Designing a Nanobody Against Zeaxanthin Glucosyl Transferase

This site on a cyanobacterial zeaxanthin glucosyl transferase poses a mixed chemical problem. Its helices carry leucines and isoleucines that are best shielded from water, while its strands and loops present polar groups that need hydrogen-bond partners if buried. All structures here are predicted, and every binding outcome is computed from them rather than measured.

Target sequence, possibly a single domain: MYESVNAAHSRYANLVITHAGMNTVMESLSQAVPMVAIPIAIDQPGIAARIAWTGVGKVVPLSRLGTPMLREAIIEVLTQESYQANAARSQQALQEAGGVSRAVDIIEQAISIGD

Starting nanobody: QVQLQESGGGLVQAGDSLRLSCAASGRTSSINSMGWFRQAPGKEREFVAASLIVELYADSVKGRFTISRNNAKNTVYLQMNSLKPEDTAVYYCVADAGEIIRFSRRASWYDYWGQGTQVTVSS

A model of the two together, with the target as the first chain:
Amino acid sequence: MYESVNAAHSRYANLVITHAGMNTVMESLSQAVPMVAIPIAIDQPGIAARIAWTGVGKVVPLSRLGTPMLREAIIEVLTQESYQANAARSQQALQEAGGVSRAVDIIEQAISIGD
Amino acid sequence: QVQLQESGGGLVQAGDSLRLSCAASGRTSSINSMGWFRQAPGKEREFVAASLIVELYADSVKGRFTISRNNAKNTVYLQMNSLKPEDTAVYYCVADAGEIIRFSRRASWYDYWGQGTQVTVSS
């Protein structure tokens, strides 16, 4: 089972490494691409928490960032099928909401209202 | 911007080895991943290998080809051992560059492409 999953993922694996900016996250999900998130500032930890909660990516805290941890996160996202499957589910949700531009507009309006 | 220049292609016999090189120039500090695609006559471009912190290989080349990088020279290499006639193709160097780090087997995910170098493997 474990080896079978690894072999399948090695063929199709894609990922984005990002600081969890909203536009970048939404663009990656619009392409059904899972991610490794390294939040740095302000609203990025909250966005990274949502990435982890939805299972579309792995979060690497900046305070623990190093080659071994980043390598393990990349391998996990590339080999575990759940990340790809969850990214595909998020892509479908974005399409149903009217696409990335519409989703970003909704979020920006909500941020402006909640100042 | 990033420019890529491949070298090392040529005509070899089946079973031989060949080493491709790709030197990057321009805004090389923005380069994230580098890799190789190939295109045989009459076929679509296919993924060969890519390198970031880990390496990805197409199943057809795994165990025979090795990708490596020299970051000080902004150069990626493809060591091709046990070459087969099926490896005959134009080999393209590719790079992902910019603020978003992309690591992919998909050709559309790489913005920068070299001109290609011909590898011909005779039987």
């Amino acid at each position: 089972m474990y080896e079978s999953v690894n072999a399948a993922h090695s063929r199709y694996a894609n990922l984005v490494i990002t600081h969890a900016g909203m536009n970048t996250v939404m663009e990656s999900l619009s392409q059904a691409v899972p991610m490794v998130a390294i939040p740095i500032a302000i609203d990025q930890p909250g966005i990274a928490a949502r990435i982890a909660w939805t299972g579309v990516g792995k979060v690497v805290p900046l305070s623990r960032l190093g080659t071994p941890m980043l390598r393990e996160a990349i391998i996990e996202v590339l080999t575990q099928e759940s990340y790809q499957a969850n990214a595909a589910r998020s892509q479908q949700a974005l399409q149903e909401a009217g696409g990335v531009s519409r989703a970003v507009d909704i979020i920006e309006q909500a941020i402006s209202i909640g100042d | 911007q990033v420019q890529l220049q491949e070298s090392g292609g040529g005509l070899v016999q089946a079973g031989d080895s060949l080493r491709l090189s790709c030197a990057a120039s321009g805004r090389t500090s923005s380069i994230n991943s580098m890799g190789w695609f190939r295109q045989a006559p009459g076929k679509e471009r296919e993924f060969v290998a890519a390198s970031l912190i880990v390496e990805l290989y197409a199943d057809s080349v795994k165990g025979r080809f090795t990708i490596s990088r020299n970051n000080a020279k902004n150069t990626v290499y493809l060591q091709m051992n046990s070459l087969k006639p099926e490896d005959t193709a134009v080999y393209y160097c590719v790079a992902d560059a910019g603020e978003i780090i992309r690591f992919s087997r998909r050709a559309s995910w790489y913005d920068y492409w070299g001109q290609g170098t011909q590898v011909t493997v005779s039987s």

Numbering runs sequentially along each chain, not by an antibody scheme. At the start, the binder's CDR2 residues I53 and V54 rest against a target helix, while CDR3 pairs its backbone with target L15 and I17. Every change is in the binder, and each variant is compared with the parent, the best design so far.

1. With I101M and R105E, computed binding stays about level. In CDR3, methionine preserves both the backbone pairing and the side-chain contact with target I17. Glutamate gives up arginine's interactions with target S10, R11, Y12 and N14, but pairs with the backbone of target A13. This alternative attachment may be why the charge reversal is tolerated. The parent stays.

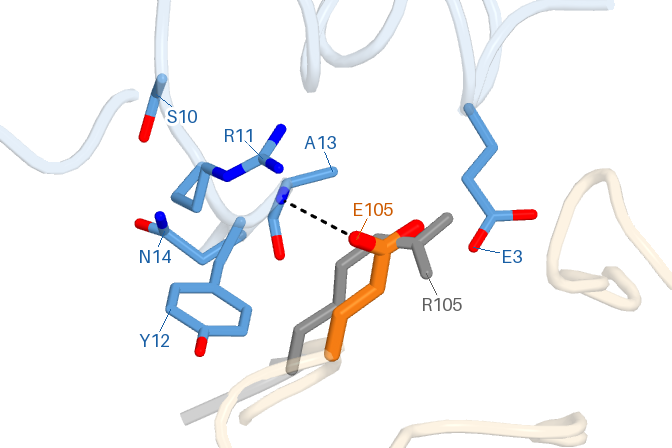
R105E is shown near target S10, R11, Y12 and A13, with the old side chain gray, the new one orange and target residues blue. Each close-up shows one of several predicted models, with close polar atoms joined by dashes; the text follows the consensus of the predictions, so the two can differ.

2. The CDR2 changes L52R and L56F sharply decrease predicted affinity. In the parent, L52 only grazes target I17 and I74, and L56 grazes target L78. Charge or extra bulk may fit poorly beside these nonpolar residues, but the variant has no reliable pose to confirm this. Neither change is kept.

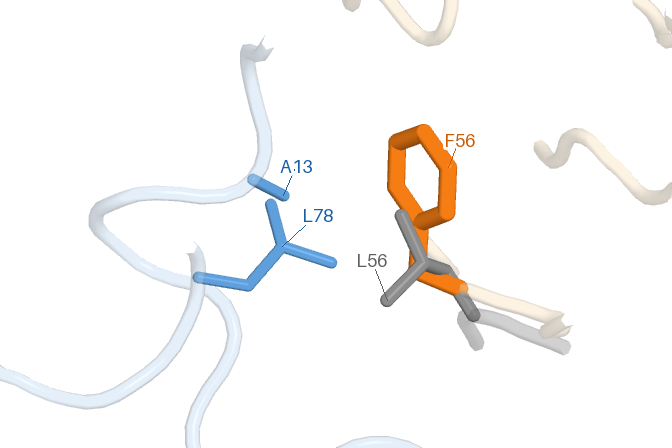
L56F is shown with target A13 and L78.

3. A variant carrying D96L and F103I is predicted to bind worse and is discarded. Both positions lie in CDR3, where D96 has no lasting target contact and F103 pairs with target L15 and touches L78. Isoleucine branches next to the backbone and might disturb that fit, although the new pose is uncertain and D96L could also contribute.

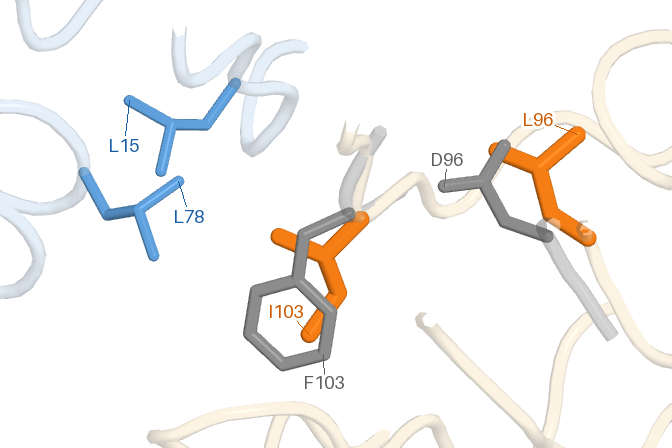
F103I and D96L are shown with target L15 and L78.

4. Computed binding goes down with I100T and R102I, so the parent stands. In CDR3, I100 lies against target T24, and R102 brushes target L15. Threonine reduces nonpolar surface and isoleucine removes a charge, but the model cannot place the variant well enough to show which matters.

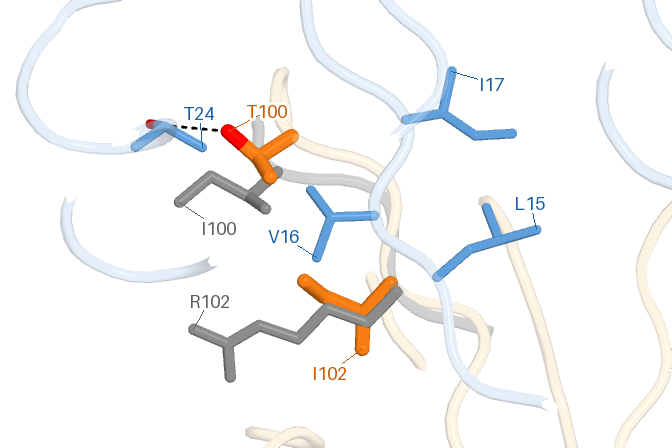
I100T and R102I are shown with target L15, V16, I17 and T24.

5. Together, Y57Q, F103L and S104T increase predicted affinity. Position 57 in CDR2 has no steady contact before or after. Leucine keeps the backbone bond to target L15 without the ring's contacts, and threonine retains the hydrogen bond to target N14. Binder R106 gains hydrogen bonds to target Q31, and V54 reaches target I74, suggesting a better-seated interface. All three changes enter the new parent.

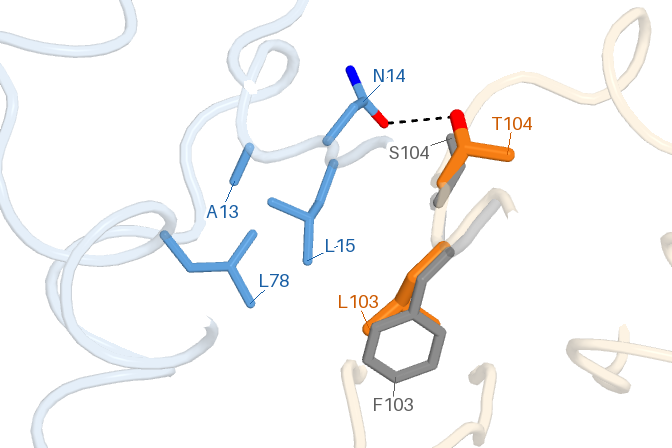
F103L and S104T are shown with target A13, N14, L15 and L78.

6. L52E with L103Y is much less likely to bind, by the model, and is set aside. Glutamate puts a charge where leucine skims target I17, and tyrosine adds a polar-tipped ring at the position paired with target L15. Phenylalanine fitted there earlier, so ring size alone is an unlikely cause. No dependable pose emerges.

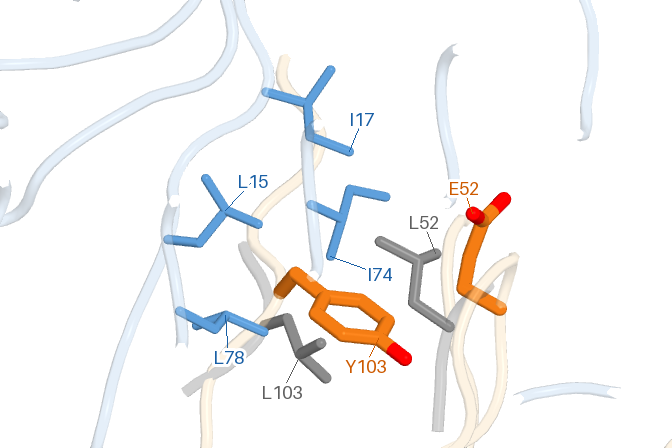
L103Y and L52E are shown with target L15, I17, I74 and L78.

7. The conservative changes L52I and R105K cause a steep fall in computed binding and are dropped. The parent's R105 touches target H9 and bonds through its backbone to target N14. Since this position tolerated glutamate, suspicion falls on the altered branching at 52, near target I17. The variant's placement is too uncertain to test that inference.

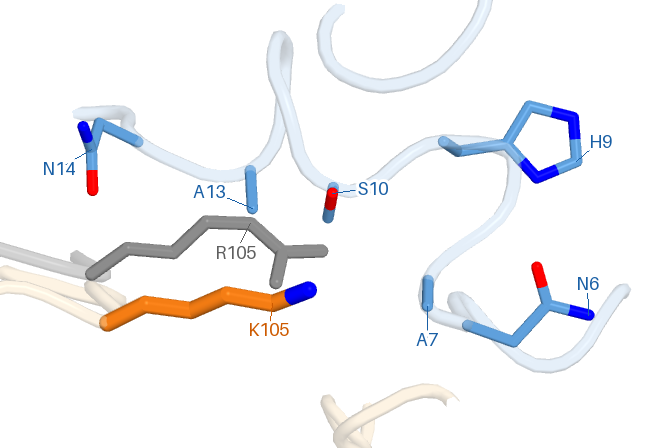
R105K is shown with target H9, S10, A13 and N14.

8. With I100V and R105T, the design is predicted to bind better and becomes the parent. Valine maintains the contact with target T24. Threonine trades arginine's contacts for a hydrogen bond to the backbone of target R11 and backbone pairing with target A13. A short polar side chain may suit this loop, although the credit cannot be separated from I100V.

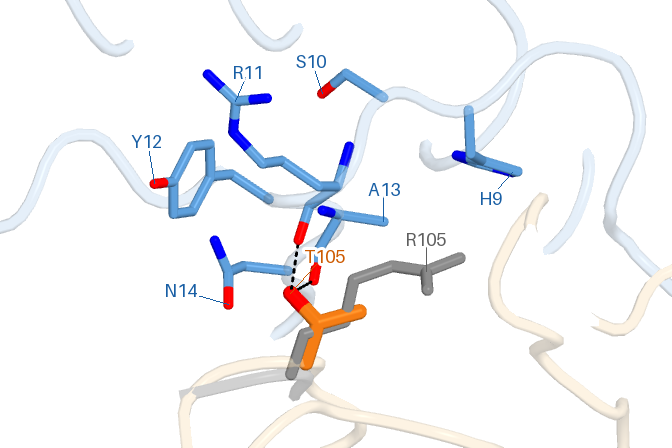
R105T is shown with target R11, Y12, A13 and N14.

9. Predicted affinity decreases greatly with L52K, L103Y and T104I. Lysine brings charge near target Y2 and I17, tyrosine again occupies the position paired with target L15, and isoleucine lacks threonine's hydroxyl for bonding to target N14. Without a trustworthy pose, any of these could be responsible. The parent is retained.

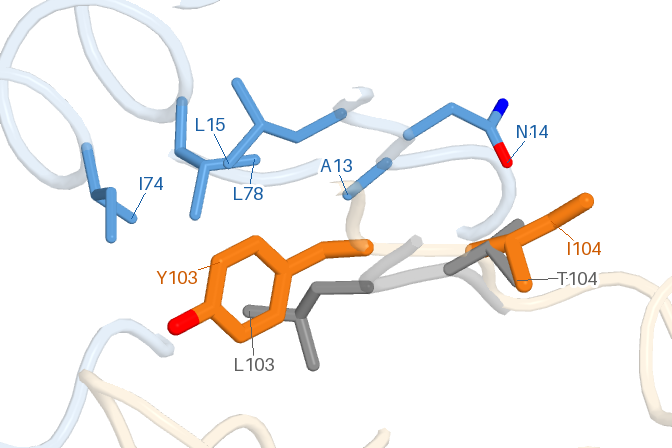
L103Y and T104I are shown with target A13, N14, L15 and L78, with the variant laid onto the earlier design's pose.

10. The pair I101M and T104H lowers computed binding and is not adopted. Methionine again preserves the contacts with target I17, and histidine still hydrogen-bonds to target N14. However, binder R106 loses its bonds to target Q31. Because methionine was tolerated in variant 1, the larger histidine is the likelier cause, perhaps by shifting the loop.

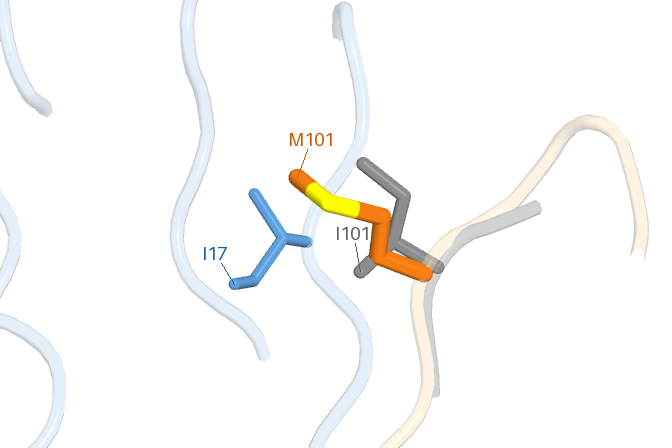
I101M is shown with target I17.

11. Combining V54I and R106G makes the design less likely to bind, by the model. Isoleucine extends the CDR2 contacts from target I74 and I75 to V5 and R71. Glycine, however, gives up target N14 and Q31, and binder W109 leaves target V16. Lost contact and added CDR3 flexibility plausibly outweigh the extra packing. The parent stays.

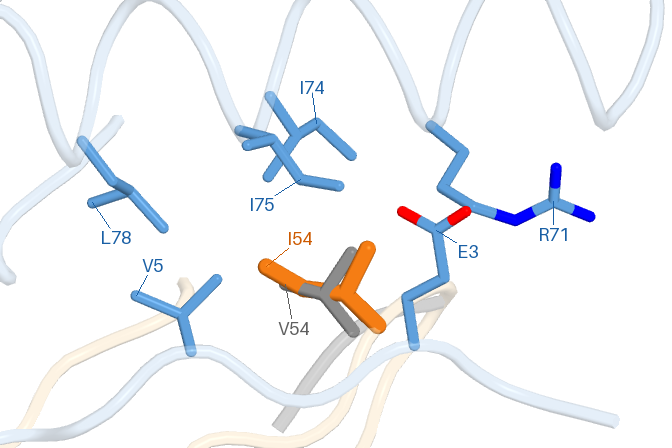
V54I is shown with target V5, R71, I74 and I75.

12. L103V and R106I are predicted to bind far worse and are discarded. Valine keeps its backbone bond to target L15 and adds side-chain contact. Isoleucine still touches target N14 but cannot replace arginine's hydrogen bonds to target Q31. The contacts hardly explain so large a drop, though two newly beta-branched residues might strain the loop.

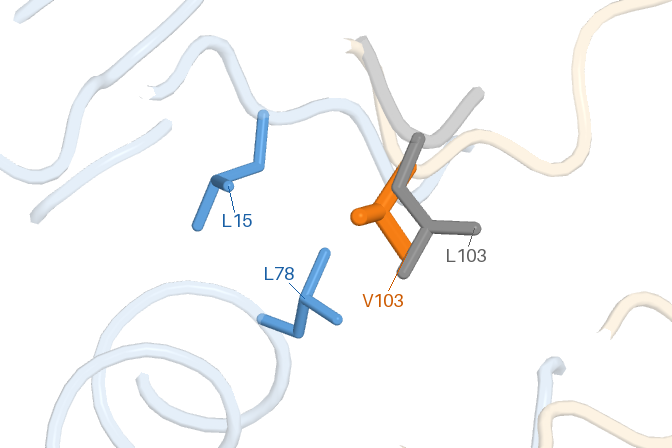
L103V is shown with target L15 and L78.

13. Computed binding goes down sharply for L52F with L103G, leaving the parent in place. Phenylalanine adds bulk near target Y2 and I17, while glycine may loosen the backbone paired with target L15. The model finds no convincing pose. Every replacement of L52 so far has accompanied a large loss, though never as a lone change.

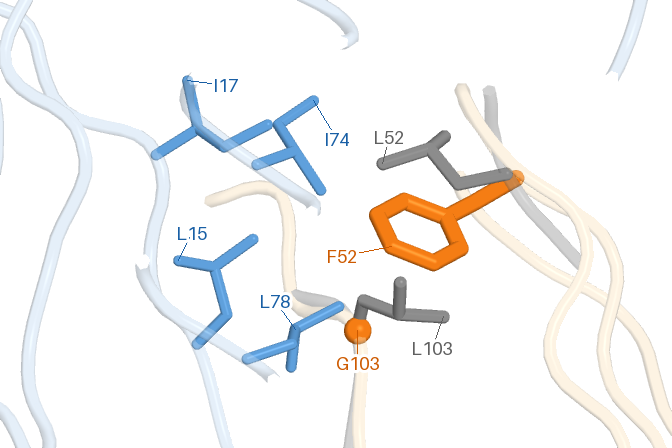
L103G and L52F are shown with target L15, I17, I74 and L78.

14. I101K and W109Y raise predicted affinity, and both carry forward. Lysine keeps the backbone pairing with target I17 but loses the side-chain contact. At CDR3 position 109, tyrosine gives up tryptophan's contacts with target V16 and V33, touches N14 and hydrogen-bonds to Q31. Binder R106 releases Q31, while binder R102 now bonds to N14 and touches V16. The gain may reflect better partners for these two target amides.

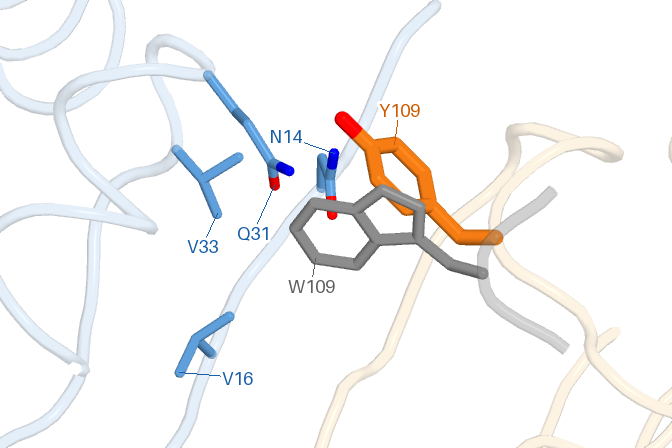
W109Y is shown with target N14, V16, Q31 and V33.

15. With D59F and R106F, computed binding goes up, giving a new parent. In CDR2, phenylalanine exchanges aspartate's hydrogen bond to target A8 for contact with H9, and binder E55 and Q57 now pair with the A8 backbone. F106 lies against target Y12, A13 and N14, which arginine by this stage only brushed. Both the flat rings and the new backbone pairing plausibly help.

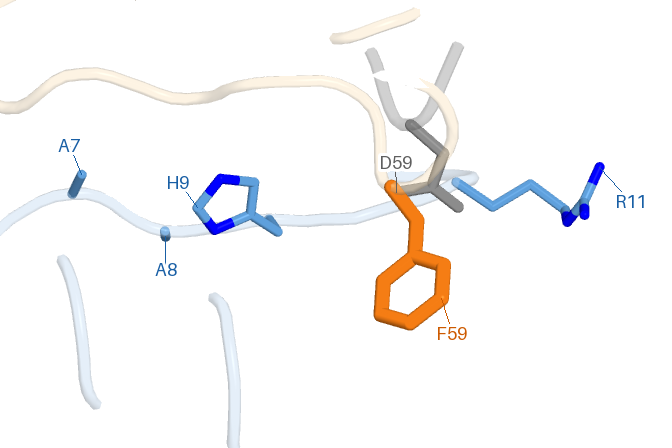
D59F is shown with target A7, A8, H9 and R11.

16. L56N with F106D is predicted to bind much worse and is not kept. The parent's L56 covers target A8, and F106 covers target Y12, A13 and N14. Small polar replacements probably forfeit that packing, although the variant cannot be positioned with confidence.

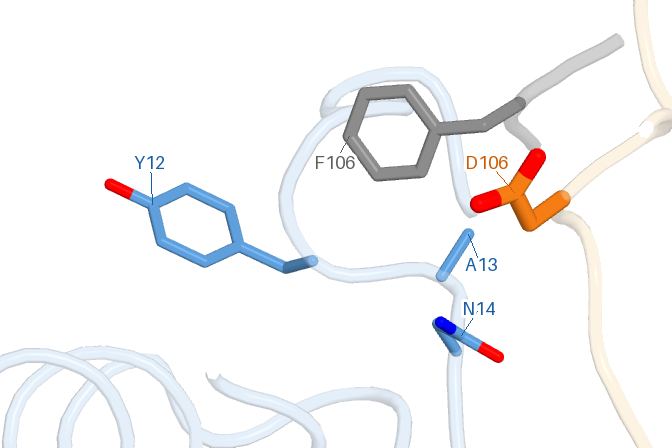
F106D is shown with target Y12, A13 and N14.

The best design is variant 15, with predicted affinity far above the start and a confidently modelled interface. It carries Y57Q, D59F, I100V, I101K, F103L, S104T, R105T, R106F and W109Y.

Final nanobody: QVQLQESGGGLVQAGDSLRLSCAASGRTSSINSMGWFRQAPGKEREFVAASLIVELQAFSVKGRFTISRNNAKNTVYLQMNSLKPEDTAVYYCVADAGEVKRLTTFASYYDYWGQGTQVTVSS

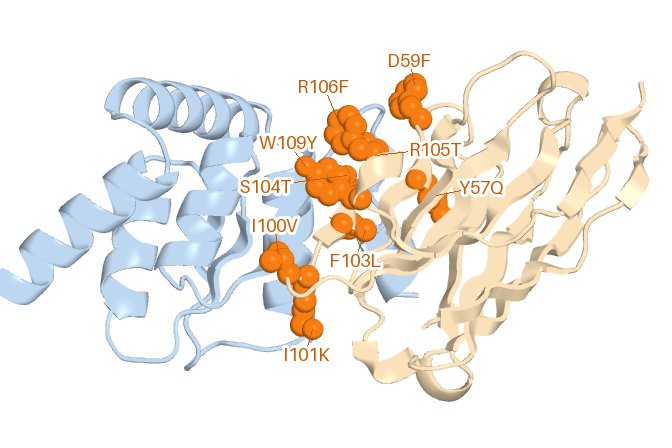
The final complex is shown with the target pale blue, the binder pale orange and side chains that differ from the start as orange spheres.

For this target, the predictions favor backbone pairing supported by nonpolar packing. Binder positions 101, 103 and 105 pair with target I17, L15 and A13, and positions 55 and 57 pair with target A8. Binder I53 and V54 supply aliphatic surface for the target helix around R71 and I74, while leucines at 52 and 56 meet target I17 and A8.

The favored side chains elsewhere are leucine at 103, small polar threonines at 104 and 105, and aromatic rings at 59 and 106 against target H9 and Y12. Binder R102 and Y109 provide hydrogen-bond partners for target N14 and Q31, and position 101 accepts lysine. The predictions argue against replacing L52, making 56 polar, enlarging 104, putting glycine, tyrosine or a beta-branched residue at 103, or placing glycine, isoleucine or aspartate at 106. Because every variant combines changes, each of these preferences remains an inference.